# Mutating a minibinder against a DUF1858 domain protein

The target is a DUF1858 domain-containing protein from Bacillota.

Target sequence: MDINNLTKLAELFKQYPFLKDELVKYSDKFAALNNPLAKAVVSQVNLEQVSQTSGLDVNTLIAKIKEIIAAHQA

Starting binder: SEKEFNDFLEWLSDKIEARDFEEEVFKEIVRRLRKQIRKAKEEGNKEAQDILEVAINLMKIVAKDLGKPEYVKILKEIKIELLQ

This is the structural model for those sequences.
């Protein structure tokens, strides 16, 4: 799939079920995915909004996501 | 208590997911949010404070999408209260 700053988190997790756990491993800023807010977070945000709420640079985040996906396809 | 905080988060998550930000609902969200912030700061609970910051940021996203700049202004004030 095309992964950019407008890609919704719900679509990424649907296409790449392993991605949630890998992102939690990558940064504790994804710890919110392990509490009752997870449903709201996943349903409401794209990668730009993840960047804005977490403070992670969106281009760094996209690159890491692509790296994780490529490693999992190998 | 941890149970009370998790019950609040679950309730709030439902409101955020449904985008149920009618005026009376938003007033109740603000009231409960400020209460939880005070408790988290009094207890020195950094984990709860981090979670509450995420919740505030999510609500700002929803409020912007709903065209409610007055809600965004209030949420900015609440974030300042959390971070001070």

All structures and binding outcomes here are computed predictions, with no measurements behind them.

## 1. E17R/I51M/A55L

In the starting binder, our first parent, Glu17 hydrogen-bonds through its backbone to target Gln44. On the third helix, Ile51 rests against target Asn35 and Ala55 against target Leu37.

The combination is predicted to impair binding severely, and no reliable bound structure emerges. Leucine may crowd a space that suits alanine, but any of the three mutations could be responsible.

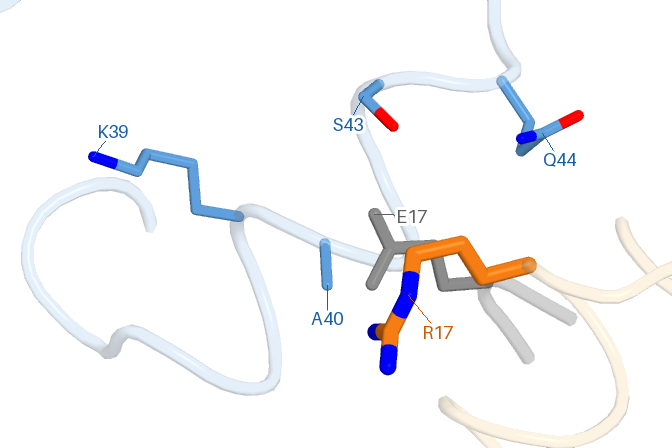
E17R beside target Lys39, Ala40, Ser43 and Gln44, with the old side chain gray, the new one orange and target residues blue. Each close-up shows one of several predicted models, with close polar atoms joined by dashes; only those that persist from model to model count as bonds in the text.

## 2. R19K/I61R

Arg19, in a binder loop, hydrogen-bonds to target Gln44, while Ile61 in the third helix lies against target Gln49.

This pair is predicted to impair binding, and its docking is uncertain. Lysine keeps the charge at 19 but has less reach, and arginine brings charge to a nonpolar position. Either could matter. The parent stays.

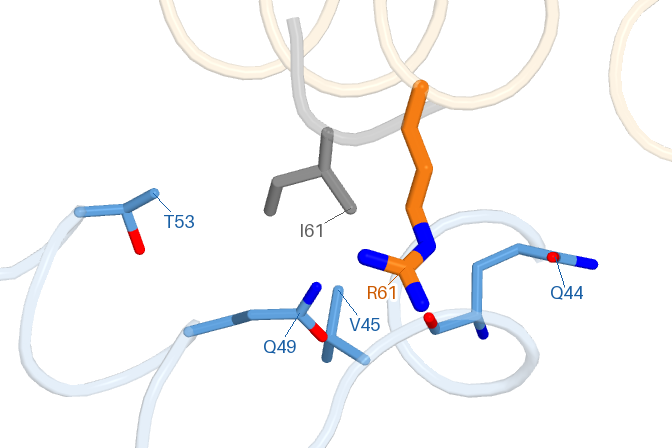
I61R with target Gln44, Val45, Gln49 and Thr53.

## 3. S13T/I61L

Ser13, on the binder's first helix, hydrogen-bonds to the backbone of target Pro36 and touches target Leu37. Ile61 again starts out against target Gln49.

Conservative as they look, these mutations are predicted to impair binding sharply, leaving no dependable pose. Threonine adds a methyl group close to the target backbone and leucine moves a branch point, so a poor steric fit at either site is plausible.

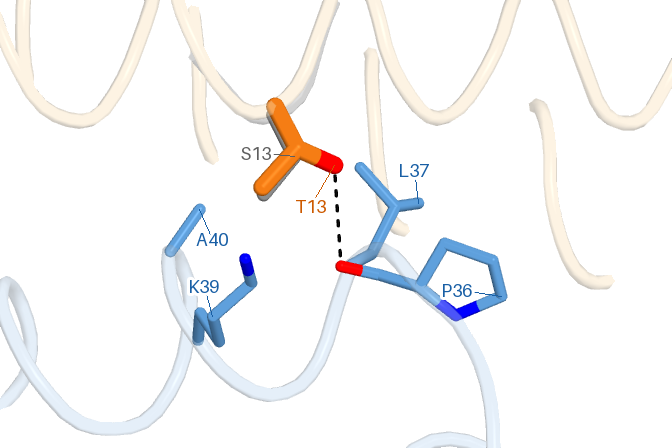
S13T amid target Pro36, Leu37, Lys39 and Ala40.

## 4. I16F

Binder Ile16, in the first helix, packs against target Ala40 and Gln44 and makes a backbone hydrogen bond to the latter.

Phenylalanine alone is predicted to impair binding greatly. The complex cannot be modelled with confidence, but a likely explanation is that the rigid ring fits poorly where the compact isoleucine sat.

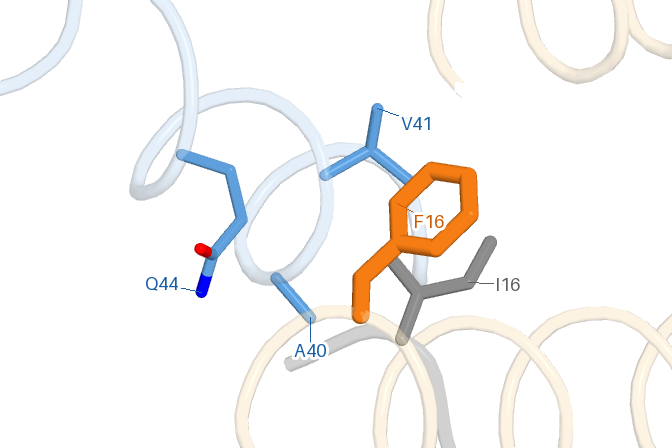
I16F next to target Ala40, Val41 and Gln44.

## 5. I16N/I51L

This variant replaces Ile16, which covers target Ala40 and Gln44, along with Ile51, which meets target Asn35.

It is predicted to impair binding by a wide margin, with no convincing placement on the target. Asparagine gives up hydrophobic surface at 16 and leucine reshapes position 51; this variant cannot separate the two effects. The starting binder remains the parent.

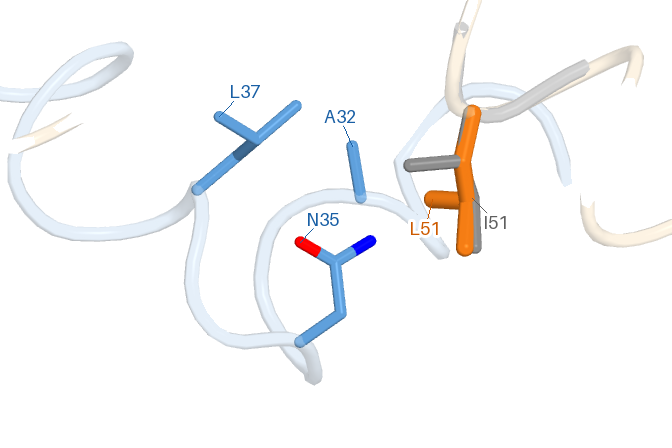
I51L near target Ala32, Asn35 and Leu37, with the variant superimposed on the parent's pose.

## 6. L9M/E17I/V25T

Binder Leu9 sits against target Pro36, and Glu17 has its backbone bond to target Gln44. Val25, in the second helix, has no consistent target contact.

Together they are predicted to improve binding, and this becomes the parent. Met9 now lies against target Asn35 and Leu37, Ile17 covers target Lys39 and Ala40, and Thr25 stays out of the interface. Hydrogen bonds appear from binder Asn6 to target Asn35 and from binder Asn57 to the backbone of target Thr53, as does a salt bridge from binder Glu10 to target Lys39. Binder Ser13 loses touch with target Leu37, and binder Val62 with target Gln44.

The first helix may simply seat better, with isoleucine suiting the alanine and the lysine's nonpolar stem, though no single mutation can be credited.

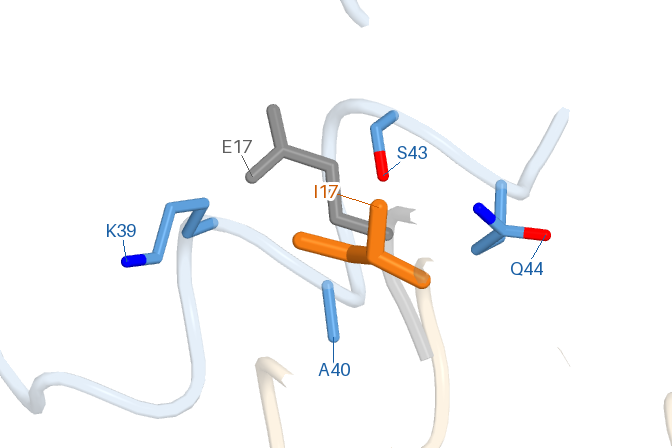
E17I alongside target Lys39, Ala40, Ser43 and Gln44.

## 7. N57H

Asn57, on the binder's third helix, both packs against target Thr53 and hydrogen-bonds to its backbone.

Histidine is predicted to impair binding heavily, and no trustworthy pose remains. Its ring can form hydrogen bonds too, but probably cannot present them where the smaller amide does.

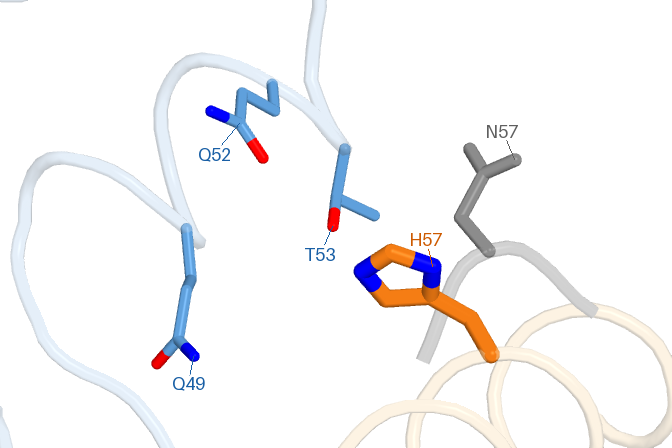
N57H with target Gln49, Gln52 and Thr53.

## 8. I51L

In the current parent, Ile51 nestles against target Ala31, Ala32 and Asn35.

Even this swap to an isomer is predicted to impair binding drastically, with the docking left unresolved. Size and hydrophobicity hardly change, so the patch seems to need isoleucine's particular shape. I51L may therefore have contributed to the result in variant 5.

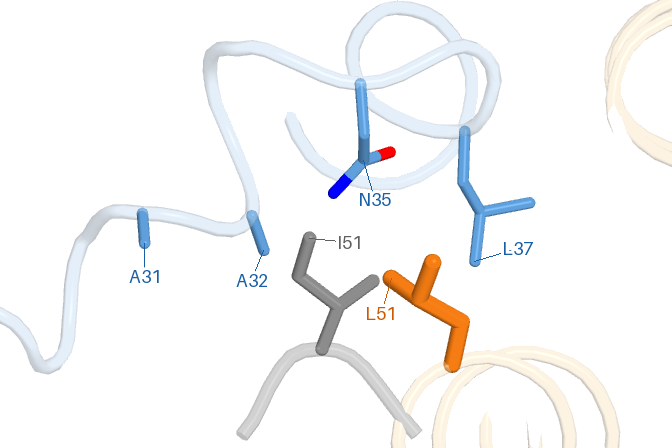
I51L among target Ala31, Ala32, Asn35 and Leu37.

## 9. R19A/I61F

Binder Arg19 still hydrogen-bonds to target Gln44, and Ile61 still leans on target Gln49.

Replacing both is predicted to impair binding strongly, and gives no credible complex. Alanine cannot make the side-chain hydrogen bond, and phenylalanine changes the shape at 61, but their shares of the loss are unknown.

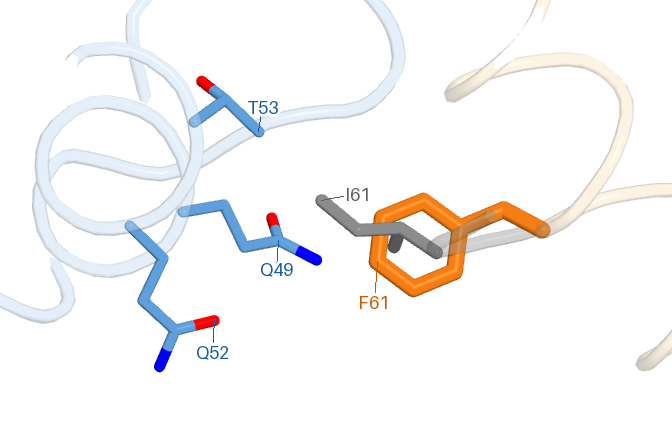
I61F beside target Gln49, Gln52 and Thr53.

## 10. R19Q/I51V/E53R

Here the mutations fall on Arg19, partner of target Gln44; Ile51, against target Ala31, Ala32 and Asn35; and binder Glu53, which only grazes target Lys29.

The set is predicted to impair binding substantially. Gln19 keeps a hydrogen bond to target Gln44, and binder Ile16 regains its backbone bond there. However, Val51 packs on target Leu37 instead of the old patch, and Arg53 finds no lasting partner. Binder Asn6 loses its bond to target Asn35, Met9 its packing on that residue, and Glu10 its salt bridge to target Lys39. The binder appears to have shifted, perhaps because valine underfills the patch or arginine is unwelcome near target Lys29.

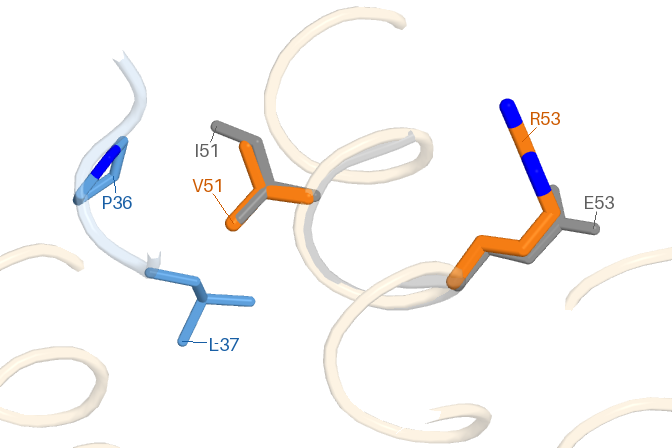
I51V and E53R with target Pro36 and Leu37, the parent overlaid on the variant's pose.

## 11. F5E/I51N

Binder Phe5, in the first helix, just brushes target Asn35, which Ile51 contacts along with target Ala31 and Ala32.

These polar replacements are predicted to impair binding. Glu5 makes no stable contact, and Asn51 only skims target Asn35 and Leu37. Binder Val62 returns to target Gln44, but binder Asn6 lets go of target Asn35 and Pro36, and Met9 also leaves Asn35. Removing nonpolar surface probably loosens this end of the interface. The parent is still variant 6.

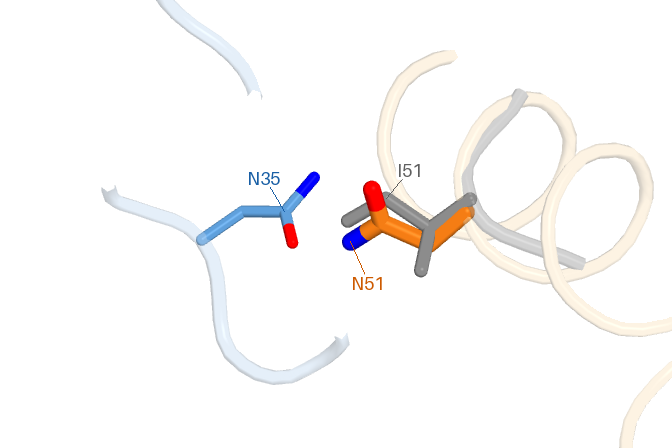
I51N near target Asn35, with the parent superimposed on the variant's pose.

## 12. E10F

Glu10, on the binder's first helix, packs against target Pro36 and forms a salt bridge with target Lys39.

This mutation is predicted to impair binding markedly, and the binder has no well-defined placement. An aromatic ring can stack on proline, but here that apparently does not make up for the lost charge or added bulk.

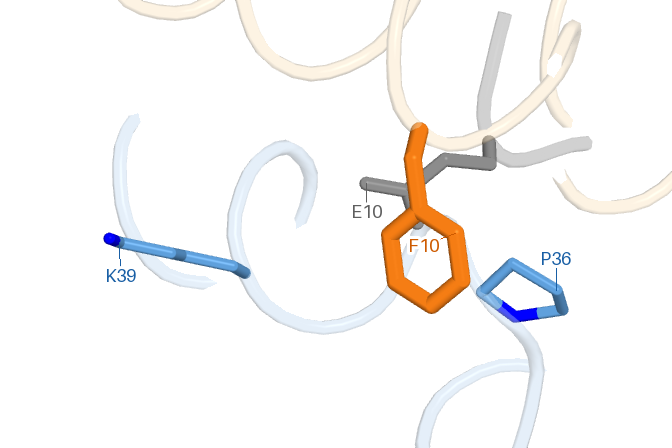
E10F with target Pro36 and Lys39.

## 13. S13A

Binder Ser13 hydrogen-bonds to the backbone of target Pro36 and now lies against target Lys39.

Removing its hydroxyl is predicted to improve binding, so Ala13 is carried forward. It packs against both Leu37 and Lys39 of the target. A snug, small nonpolar side chain seems worth more than the hydrogen bond, and alanine's preference for helices may also help.

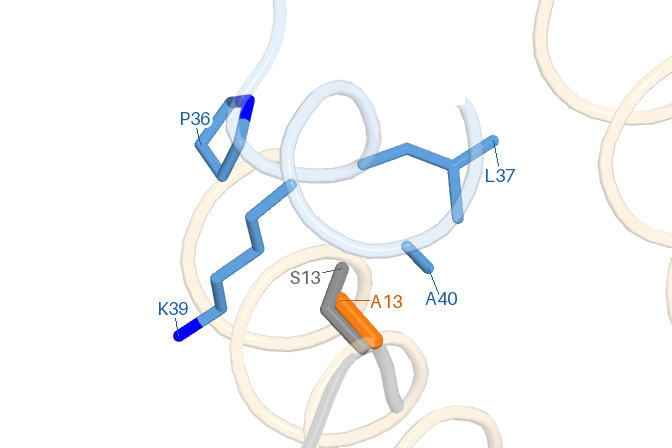
S13A amid target Pro36, Leu37, Lys39 and Ala40.

## 14. A13R/N57A

Binder Ala13 is tucked against target Leu37 and Lys39, while Asn57 touches target Thr53 and bonds to its backbone.

Mutating both is predicted to impair binding severely, without a reliable pose to inspect. Arginine would put bulk and positive charge beside target Lys39, and alanine removes the amide at 57. Either might be enough.

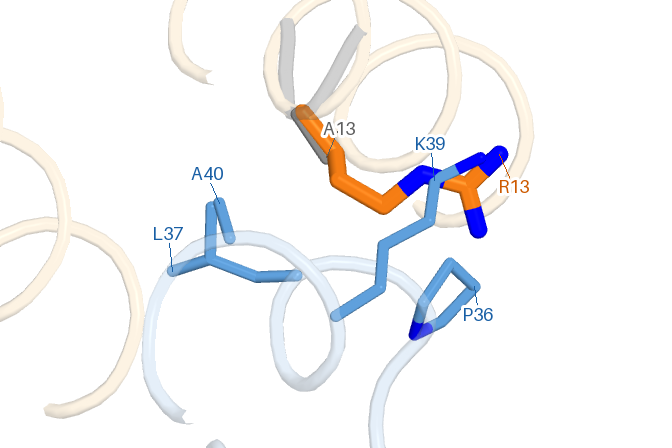
A13R near target Pro36, Leu37, Lys39 and Ala40, with the variant placed on the parent's pose.

## 15. E10D

This shortens binder Glu10, which contacts target Pro36 and pairs with target Lys39.

Binding is predicted to stay about the same, and the parent keeps glutamate. Asp10 preserves the salt bridge but no longer packs on the proline. Taken with E10F, this suggests that the negative charge matters more than that packing.

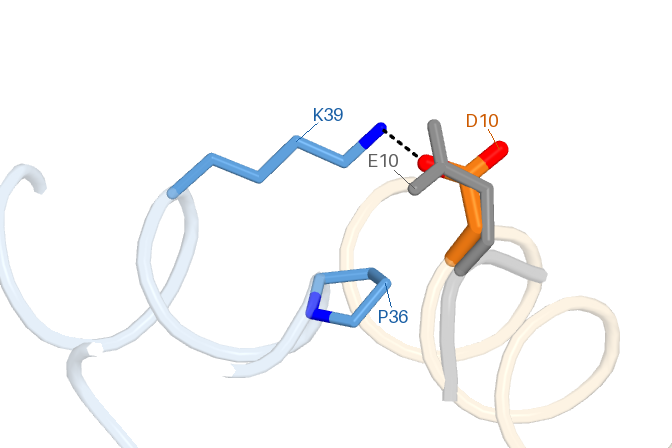
E10D with target Pro36 and Lys39.

## 16. D14N/R19Q/I61W

Binder Asp14, in the first helix, also forms a salt bridge with target Lys39. Arg19 bonds to target Gln44, and Ile61 meets target Gln49.

The three together are predicted to impair binding. Asn14 holds the lysine through a neutral hydrogen bond, Gln19 scarcely reaches Gln44, and Trp61 spreads across target Val45, Gln49 and Thr53. So a large ring can be accommodated at 61, but any benefit may be outweighed by the diminished polar interactions. The parent is unchanged.

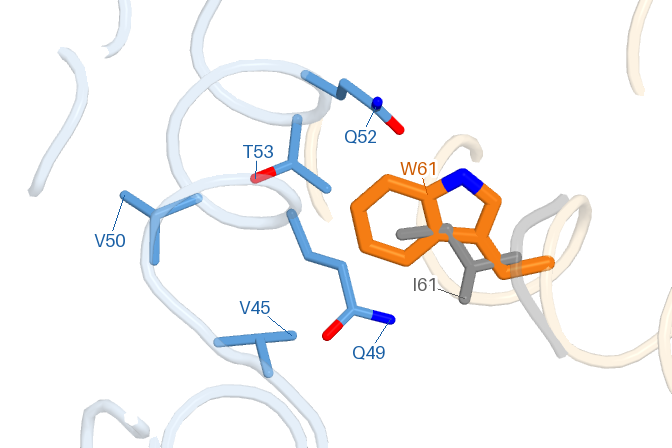
I61W beside target Val45, Gln49, Val50, Gln52 and Thr53.

## 17. E53F/D65E

In this parent, binder Glu53 forms a salt bridge with target Lys29. Binder Asp65 has no regular target contact. Both are on the third helix.

The pair is predicted to improve binding and is kept. Phe53 only lightly touches target Thr53, Ser54 and Gly55, and Glu65 has no steady partner. Elsewhere, binder Lys46 gains a salt bridge to target Asp28, Val54 packs on target Thr53, and Asn57 adds a hydrogen bond to the backbone of target Gln52. The mutated residues' own contacts explain little; the third helix may have settled more favorably.

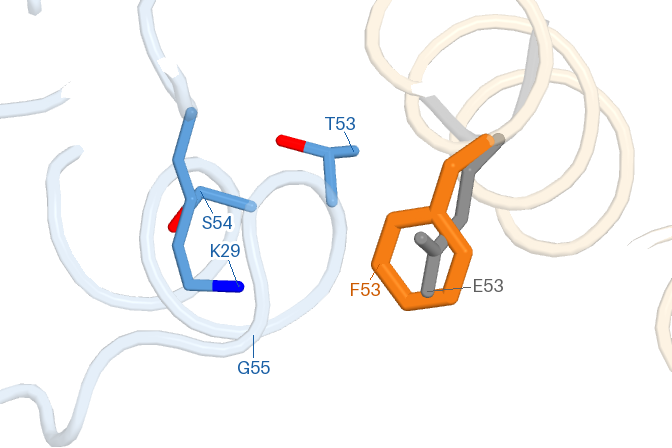
E53F with target Lys29, Thr53, Ser54 and Gly55.

## 18. V30A/D50N

Binder Val30, in the second helix, makes no persistent target contact. Asp50, in the third, sits close to the like-charged target Asp28.

This variant is predicted to improve binding and replaces the parent. Asn50 hydrogen-bonds to the backbone of target Asp28, although binder Lys46 loses its salt bridge to that residue. Trading repulsion for a hydrogen bond is the likeliest reason, but an indirect effect of Ala30, still outside the interface, cannot be excluded.

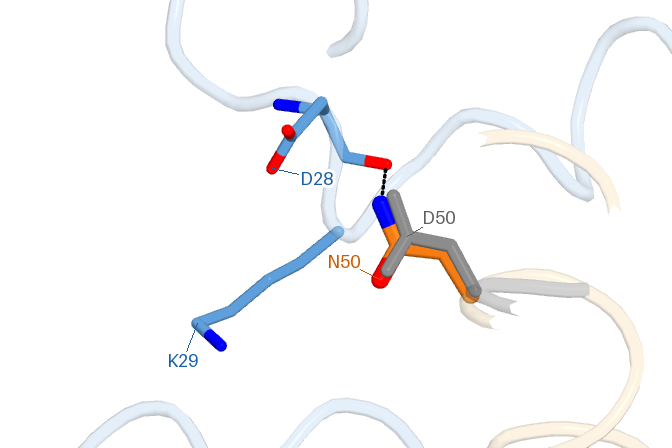
D50N next to target Asp28 and Lys29.

## What this target wants from a binder

The best design is variant 18, carrying L9M/S13A/E17I/V25T/V30A/D50N/E53F/D65E. It has a confidently modelled interface and is predicted to bind far better than the starting binder.

Final binder: SEKEFNDFMEWLADKIIARDFEEETFKEIARRLRKQIRKAKEEGNKEAQNILFVAINLMKIVAKELGKPEYVKILKEIKIELLQ

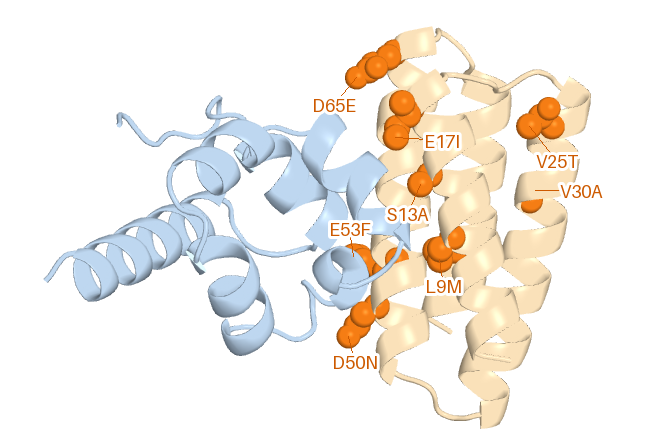
The whole final complex, with the target pale blue, the binder pale orange and side chains that differ from the start as orange spheres.

The predictions favor close-fitting nonpolar side chains along the target stretch from Ala31 to Val41. On the binder's first helix these are Met9, a small Ala13, Ile16 and Ile17; on the third they are Ile51, Ala55 and Leu58. Single mutations support alanine over serine at 13, isoleucine over phenylalanine at 16, and isoleucine over leucine at 51.

Around that patch, they favor acids at binder positions 10 and 14 facing target Lys39, with either glutamate or aspartate serving at 10. Neutral amides suit the other polar sites: binder Asn6 at target Asn35, Asn50 at the backbone of target Asp28, and Asn57 at the backbone of target Gln52 and Thr53. Binder Arg19 and Ile61, against target Gln44 and Gln49 respectively, look worth keeping, though neither was mutated alone.

The models argue against aromatic rings at binder positions 10, 16 and 57 and against reshaping Ile51. More tentatively, they disfavor anything bulky at 13 and a negative charge at 50, beside target Asp28.